The target is a bacterial phosphatidylethanolamine-binding protein.

Target sequence: MNLRSNAFENNGFIPNKYSCKGQDINPDLTWDNVPEGTKSFALSVKDPDAPMGTFVHWLVYDIDKAHRKIEEKSIRGKQVKNNFGKESYGGPCPPSGVHRYFFSLFALDTESLGEIHSMNEFDEKVQKHTIEKAELMGRFEK

Starting binder sequence: QSVIDELVEMQKERMKELVKEGKIKTEKDLEKVVKDFIEFIKERFGLDPEELKNLAKELYAFGYKLN

Predicted complex (target, then binder):
Amino acid sequence: MNLRSNAFENNGFIPNKYSCKGQDINPDLTWDNVPEGTKSFALSVKDPDAPMGTFVHWLVYDIDKAHRKIEEKSIRGKQVKNNFGKESYGGPCPPSGVHRYFFSLFALDTESLGEIHSMNEFDEKVQKHTIEKAELMGRFEK
Amino acid sequence: QSVIDELVEMQKERMKELVKEGKIKTEKDLEKVVKDFIEFIKERFGLDPEELKNLAKELYAFGYKLN
Repeated sequence: MNLRSNAFENNGFIPNKYSCKGQDINPDLTWDNVPEGTKSFALSVKDPDAPMGTFVHWLVYDIDKAHRKIEEKSIRGKQVKNNFGKESYGGPCPPSGVHRYFFSLFALDTESLGEIHSMNEFDEKVQKHTIEKAELMGRFEK
Repeated sequence: QSVIDELVEMQKERMKELVKEGKIKTEKDLEKVVKDFIEFIKERFGLDPEELKNLAKELYAFGYKLN
């Protein structure tokens, strides 16, 4: 399974448009080579380079098995509150230095994870049902 | 507010880990760790200078108690 964006290359820099310096909207995401038995997807966006540990920018689940992309500024599925306290995408906003932003797509063996109320519940349920993970890493420097 | 409180708790847990790992040994180490957090919060959240100062003071007080 492969995850890509038209906005940036893997290991490349995320444009200002998708950050706190721009429109603060999600980039486009496209995937292919989906494993057999996939019944839904989940997505996470995480910064492991934040001072308090891993900072969560976006959590999405119950993405329909027929989908192969998320358009820019778009929602596919249900969302969980991120570390900004919002059920939405929050873009890169490091004060200094280069931070890494990991976009992780999870192919899941179930059609739904049910209602998810926390980041920990998201991580636990996703881990339990993951068939395969794809990863796209973007960098951002202010 | 409640978002900032959650992030402060995350920072305190991270500071406990750093002390156990031997990465906060001096007052200078503590100052760097607290400063990095304050700059991160300042960049993303619109707290005024007094609020940032109070957060720093809280984290310094917490850090001193770990030793």

All structures here are predictions, and every effect on binding is computed from them rather than measured.

## Round 1: Ser2Pro and Gln11Met

Both replacements lie in the binder's first helix, where Ser2 has no lasting contact and Gln11 grazes target Pro51 and Met52. The variant comes out ahead in the prediction and becomes the incumbent, the design that later rounds build on. Met11 rests against target Met52, while Pro2 stays clear. Added nonpolar contact may help, but neither replacement is tested alone.

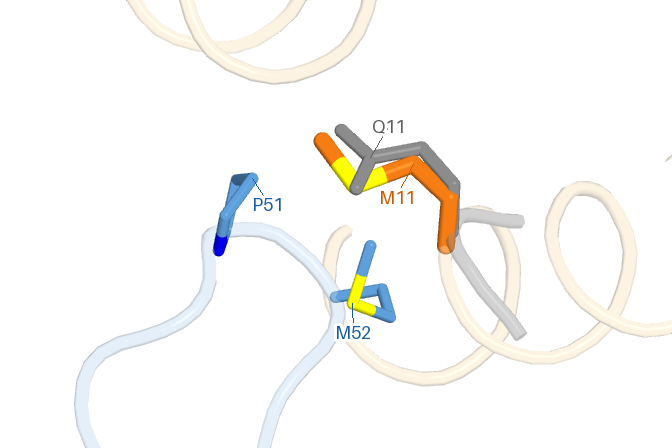
Gln11Met beside target Pro51 and Met52, with the old side chain gray, the new one orange and target residues blue. The close-ups each come from a single predicted structure, whose polar contacts are dashed; the text goes by what most predictions agree on, which may be fewer bonds.

## Round 2: Arg44Lys and Phe45Tyr

Arg44, in the binder's second helix, forms a salt bridge with target Asp24 and touches Phe84 and Cys93. Phe45, in the following loop, also meets target Phe84. Predicted affinity is far lower. Lys44 loses the bridge but reaches target Phe55 and hydrogen-bonds to the Cys93 backbone, while Tyr45 bonds to the backbone of target Asn83. Burying polar groups may cost more than these bonds repay.

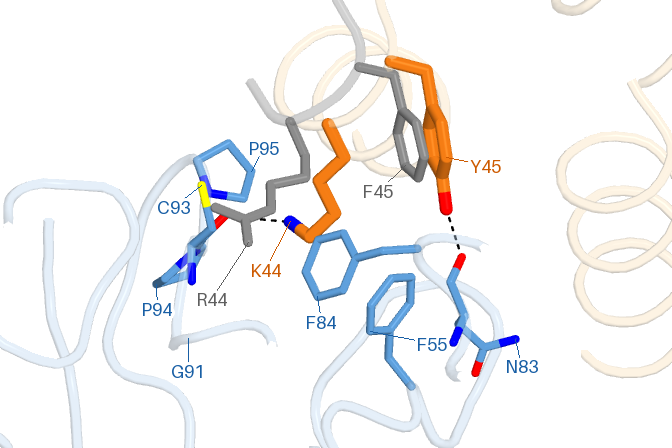
Arg44Lys and Phe45Tyr with target Phe55, Asn83, Phe84 and Cys93.

## Round 3: Glu39Gln and Arg44Met

The second helix gives up the charges of Glu39, which lies against target Pro95, and Arg44, the partner of target Asp24. The pair is predicted to be harmless but brings no gain, so the incumbent stays. Gln39 keeps its contact, and Met44 touches target Phe55, Phe84 and Cys93. The salt bridge appears dispensable.

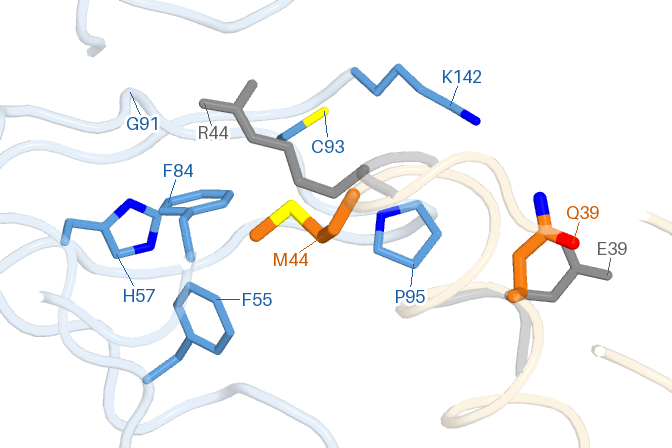
Arg44Met and Glu39Gln with target Phe55, Phe84, Cys93 and Pro95.

## Round 4: Met11Gln and Gly46Pro

Binder Met11, which contacts target Met52, reverts to glutamine, and Gly46, a loop residue with no regular contact, becomes proline. The variant ranks about level with the incumbent and is not kept. Gln11 touches target Met52 and hydrogen-bonds to its backbone, while Pro46 gains no partner. Methionine therefore seems unnecessary at position 11, at least alongside Pro46.

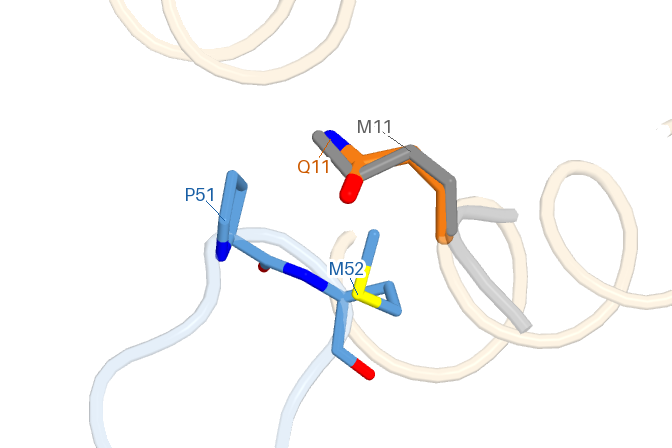
Met11Gln next to target Pro51 and Met52.

## Round 5: Arg14Ser and Arg44Gln

Arg14 in the first helix leans on target Met52, and Arg44 spans target Asp24, Phe84 and Cys93. Replacing both leaves predicted affinity essentially unchanged, and the incumbent stands. Ser14 still meets target Met52 and hydrogen-bonds to the Pro51 backbone. Gln44 trades the salt bridge for a bond to the backbone of target Cys93. These bonds may offset whatever the arginines supply.

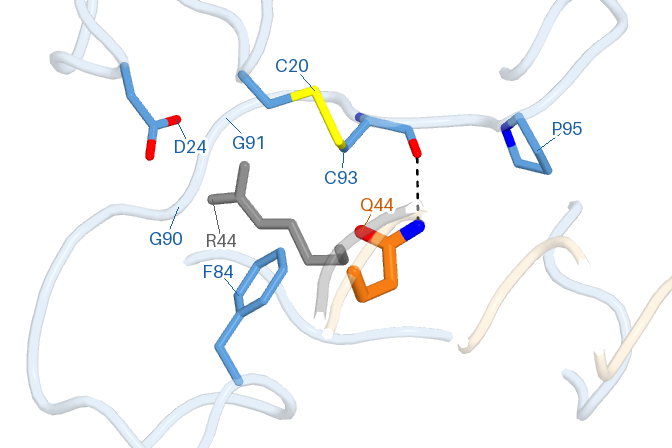
Arg44Gln among target Asp24, Phe84 and Cys93.

## Round 6: Phe37Trp and Phe45Met

Phe37 in the second helix sits against target Pro51 and Met52, and loop residue Phe45 against target Phe84. With both replaced, the design ranks far worse. Trp37 adds a hydrogen bond to the backbone of target Pro51, and Met45 touches target Asn83 and Phe84. However, binder Leu7, Glu39 and Glu43 lose their packing with target Asn83, Pro95 and Lys142, respectively, suggesting a disturbed fit across the interface.

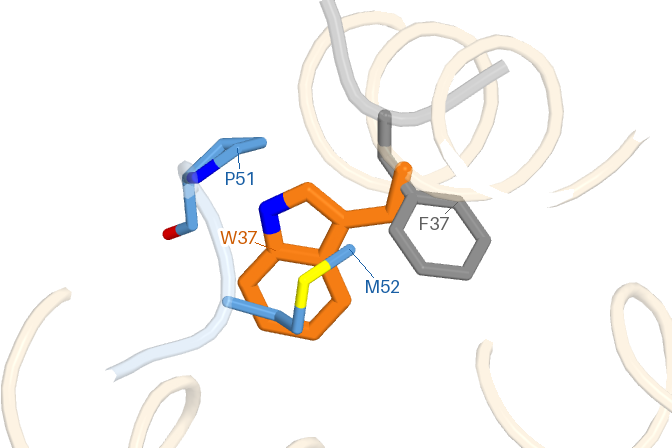
Phe37Trp beside target Pro51 and Met52.

## Round 7: Glu39Pro and Glu43Asp

Both of these second-helix glutamates touch target Pro95, and Glu43 also meets target Cys93 and forms a salt bridge with Lys142. The replacements are predicted to destabilize the complex greatly. Both new residues still reach Pro95, and Asp43 retains the bridge but no longer lies along Cys93 or Lys142. Proline probably strains the helix, and aspartate's shorter reach may add to the cost.

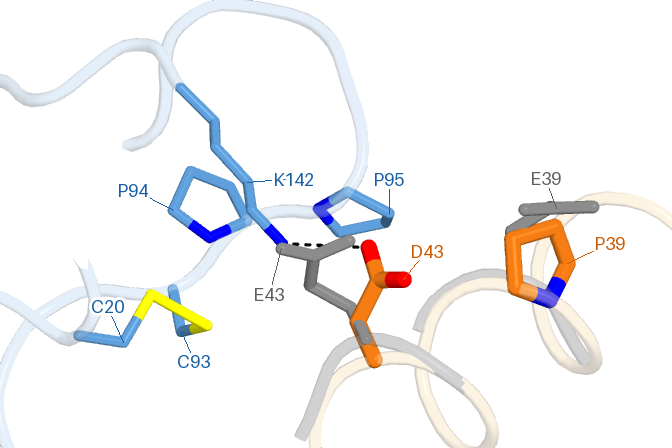
Glu43Asp and Glu39Pro with target Cys93, Pro95 and Lys142.

## Round 8: Glu43Gln and Arg44Phe

This round removes the salt bridges from binder Glu43 to target Lys142 and from binder Arg44 to target Asp24. The prediction is roughly a tie, and neither replacement is carried forward. Gln43 hydrogen-bonds to target Lys142 and touches Pro95, while Phe44 covers target Phe84 and Cys93. Reaching these partners seems to matter more than carrying a charge.

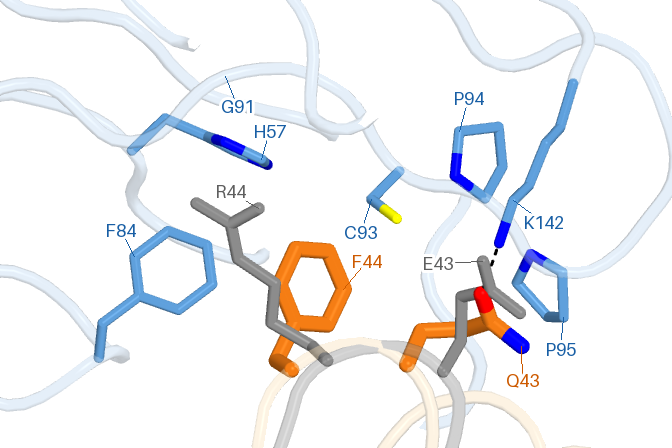
Arg44Phe and Glu43Gln with target Phe84, Cys93, Pro95 and Lys142.

## Round 9: Leu7Val and Phe40Ile

Leu7 in the first helix contacts target Phe55 and Asn83. Phe40 in the second nestles among target Ala50, Pro51, Met52, Phe55 and Pro95. The variant falls far behind in the prediction and cannot be placed reliably on the target. Smaller, beta-branched side chains plausibly underfill the nonpolar center, and they also suit helices less well.

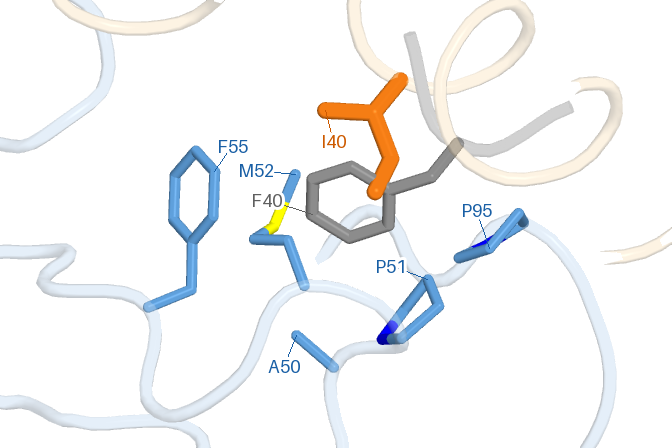
Phe40Ile with target Ala50, Pro51, Met52, Phe55 and Pro95.

## Round 10: Met10Tyr and Met11Phe

Aromatic rings replace neighboring first-helix methionines that both touch target Met52. Predicted affinity drops sharply. The modelled arrangement is too uncertain to assign new contacts, but rigid rings may fail to fit around Met52 as flexible chains do.

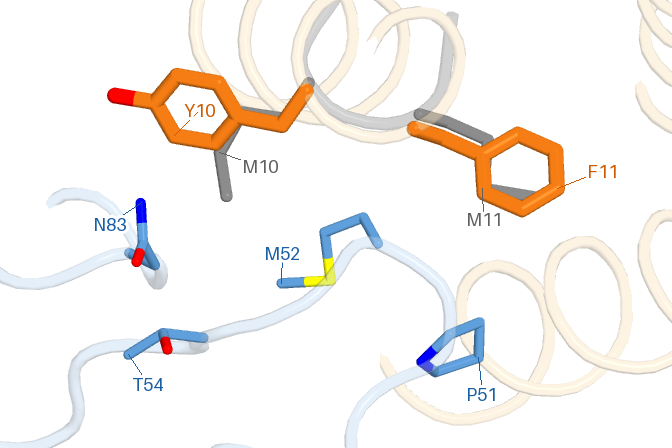
Met10Tyr and Met11Phe near target Pro51, Met52, Thr54 and Asn83.

## Round 11: Val3Met and Asp36His

Val3, early in the first helix, rests on target Phe84, while Asp36 in the second only brushes target Pro51. The pair is predicted to be very harmful. Met3 leaves Phe84 for target Asn83 and Gly85, and His36 makes fuller contact with Pro51. Losing the compact valine's fit may be responsible, though the histidine cannot be excluded.

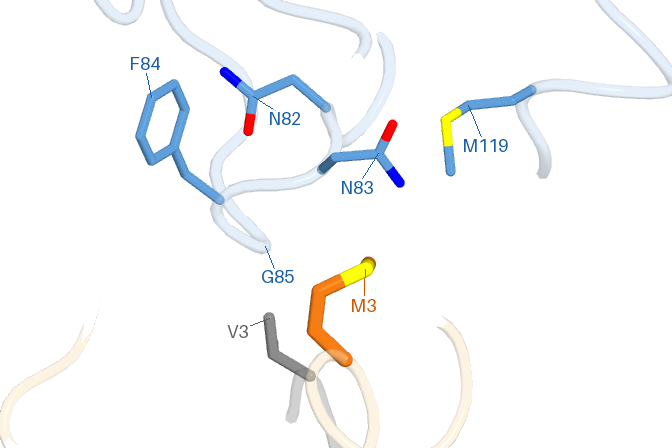
Val3Met near target Asn83, Phe84 and Gly85.

## Round 12: Met10Leu and Phe40Ile

Binder Met10 and Phe40 meet target Met52 from different helices, with Phe40 also spanning the surrounding nonpolar patch. This variant ranks far below the incumbent, and no dependable binding geometry emerges. Phe40Ile is shared with round 9, which points to a need for the ring, although it is never replaced alone.

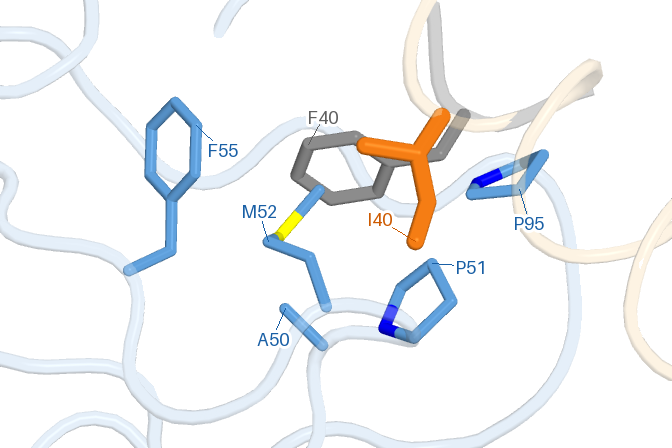
Phe40Ile, overlaid on the earlier design's pose, with target Ala50, Pro51, Met52, Phe55 and Pro95.

## Round 13: Leu7Arg and Phe37Tyr

Binder Leu7, beside target Phe55 and Asn83, becomes charged, and binder Phe37, beside target Pro51 and Met52, gains a hydroxyl. Together they are predicted to destabilize the complex severely, and the binder's placement is uncertain. A likely cause is that both bring polar groups onto largely nonpolar surfaces.

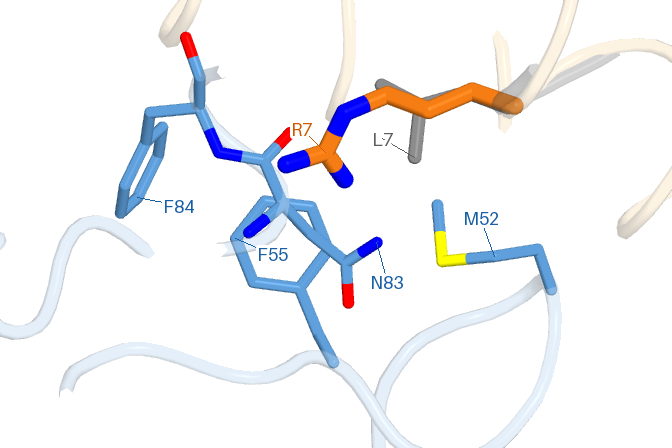
Leu7Arg, overlaid on the earlier design's pose, with target Met52, Phe55, Asn83 and Phe84.

## Round 14: Leu7Met and Glu39Arg

Methionine takes Leu7's place against target Phe55 and Asn83, and arginine takes Glu39's against target Pro95. The design comes out far behind in the prediction. Both new residues keep the same partners, so the contacts do not explain the loss.

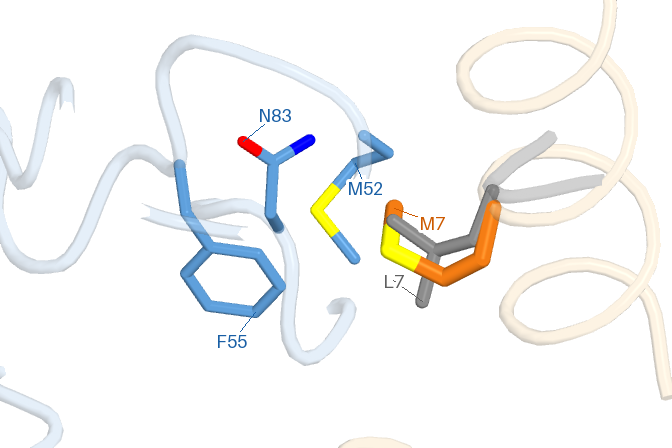
Leu7Met beside target Met52, Phe55 and Asn83.

## Round 15: Met11Leu and Asp36Asn

Binder Met11 touches target Met52, and binder Asp36 skims target Pro51. Predicted affinity is lower after their replacement. Leu11 keeps its contact, Asn36 settles against Pro51, and binder Leu7 now also reaches Met52. The cause is unclear, but added contacts evidently need not mean a better fit.

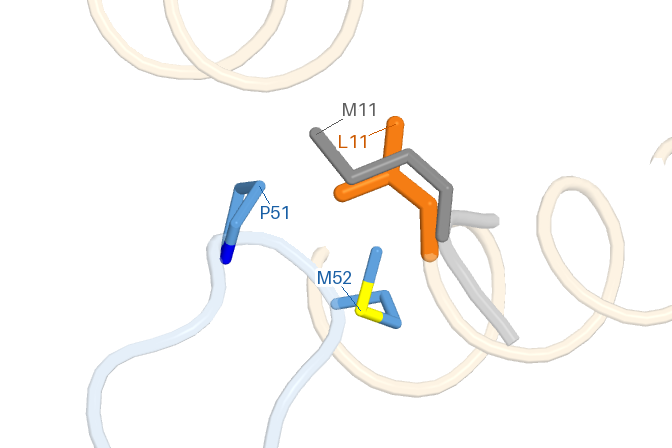
Met11Leu next to target Pro51 and Met52.

## Round 16: Arg14Lys and Arg44Asn

Shorter side chains replace Arg14, at target Met52, and Arg44, at target Asp24, Phe84 and Cys93. The pair is predicted to be helpful, and this variant becomes the incumbent. Lys14 stays on Met52. Asn44 drops the salt bridge, keeps its other partners and hydrogen-bonds to the Cys93 backbone, while binder Phe45 gains target Phe55. Lysine and glutamine at position 44 make that bond too without an overall gain, so the bond alone is an unlikely explanation. The compact asparagine may let its neighbors settle better, or Lys14 may contribute.

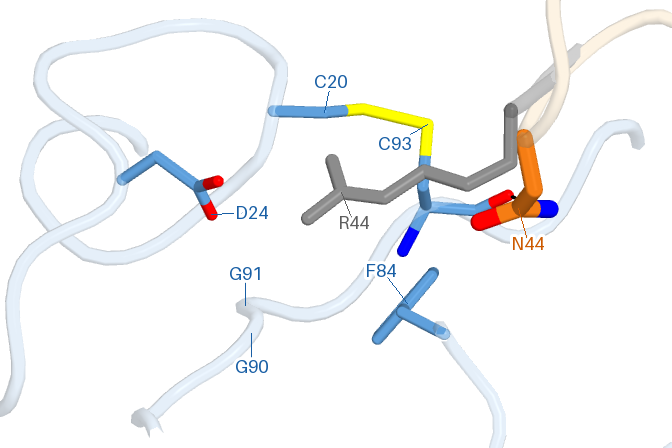
Arg44Asn among target Asp24, Phe84 and Cys93.

## Round 17: Phe37Trp and Glu39Lys

In the new incumbent, Phe37 touches target Pro51 and Met52, and Glu39 touches target Pro95. The variant ranks far worse and is set aside. Trp37 retains only Met52, and Lys39 stays on Pro95. Binder Val3 gains target Gly85, while binder Glu43 loses its packing with target Lys142. Tryptophan may be too bulky, echoing round 6, and a positive charge at 39 may be unfavorable, echoing round 14.

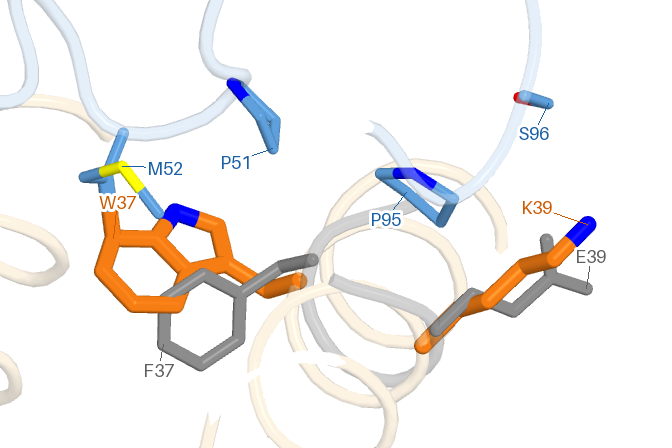
Phe37Trp and Glu39Lys with target Pro51, Met52, Pro95 and Ser96.

## What the predictions favor

The best design comes from round 16 and carries Ser2Pro, Gln11Met, Arg14Lys and Arg44Asn. It ranks far better than the start, and its interface is predicted with confidence.

Final binder sequence: QPVIDELVEMMKEKMKELVKEGKIKTEKDLEKVVKDFIEFIKENFGLDPEELKNLAKELYAFGYKLN

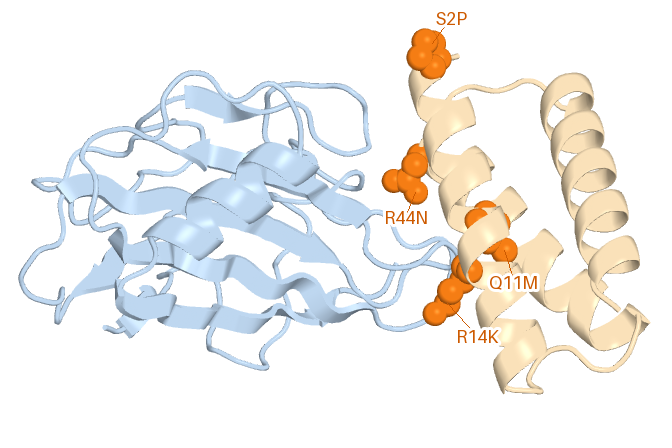
The final complex, with the target pale blue, the binder pale orange and side chains that differ from the start as orange spheres.

Because replacements come in pairs, preferences at single positions are inferences. The predictions favor a closely fitted nonpolar face. Binder Phe40 sits at its center among target Ala50, Pro51, Met52, Phe55 and Pro95. Binder Phe37 and flexible side chains at 10, 11 and 14 surround target Met52, while binder Val3, Leu7 and Phe45 cover the region around target Phe55 and Phe84.

At binder position 43, glutamate or glutamine serves to reach target Lys142, and either is accepted at 39, beside target Pro95. Position 44 tolerates varied side chains against target Phe84 and Cys93 and needs no salt bridge. The best design uses asparagine there, bonded to the target backbone.

The predictions argue against shrinking Phe40, enlarging Val3 or Phe37, replacing Leu7 or Phe45, putting rings at both 10 and 11, shortening Glu43, or placing proline or a positive charge at 39. Both variants that replace Asp36 also rank worse. Above all, they favor preserving the shape of the nonpolar face over adding contacts or hydrogen bonds that disturb it.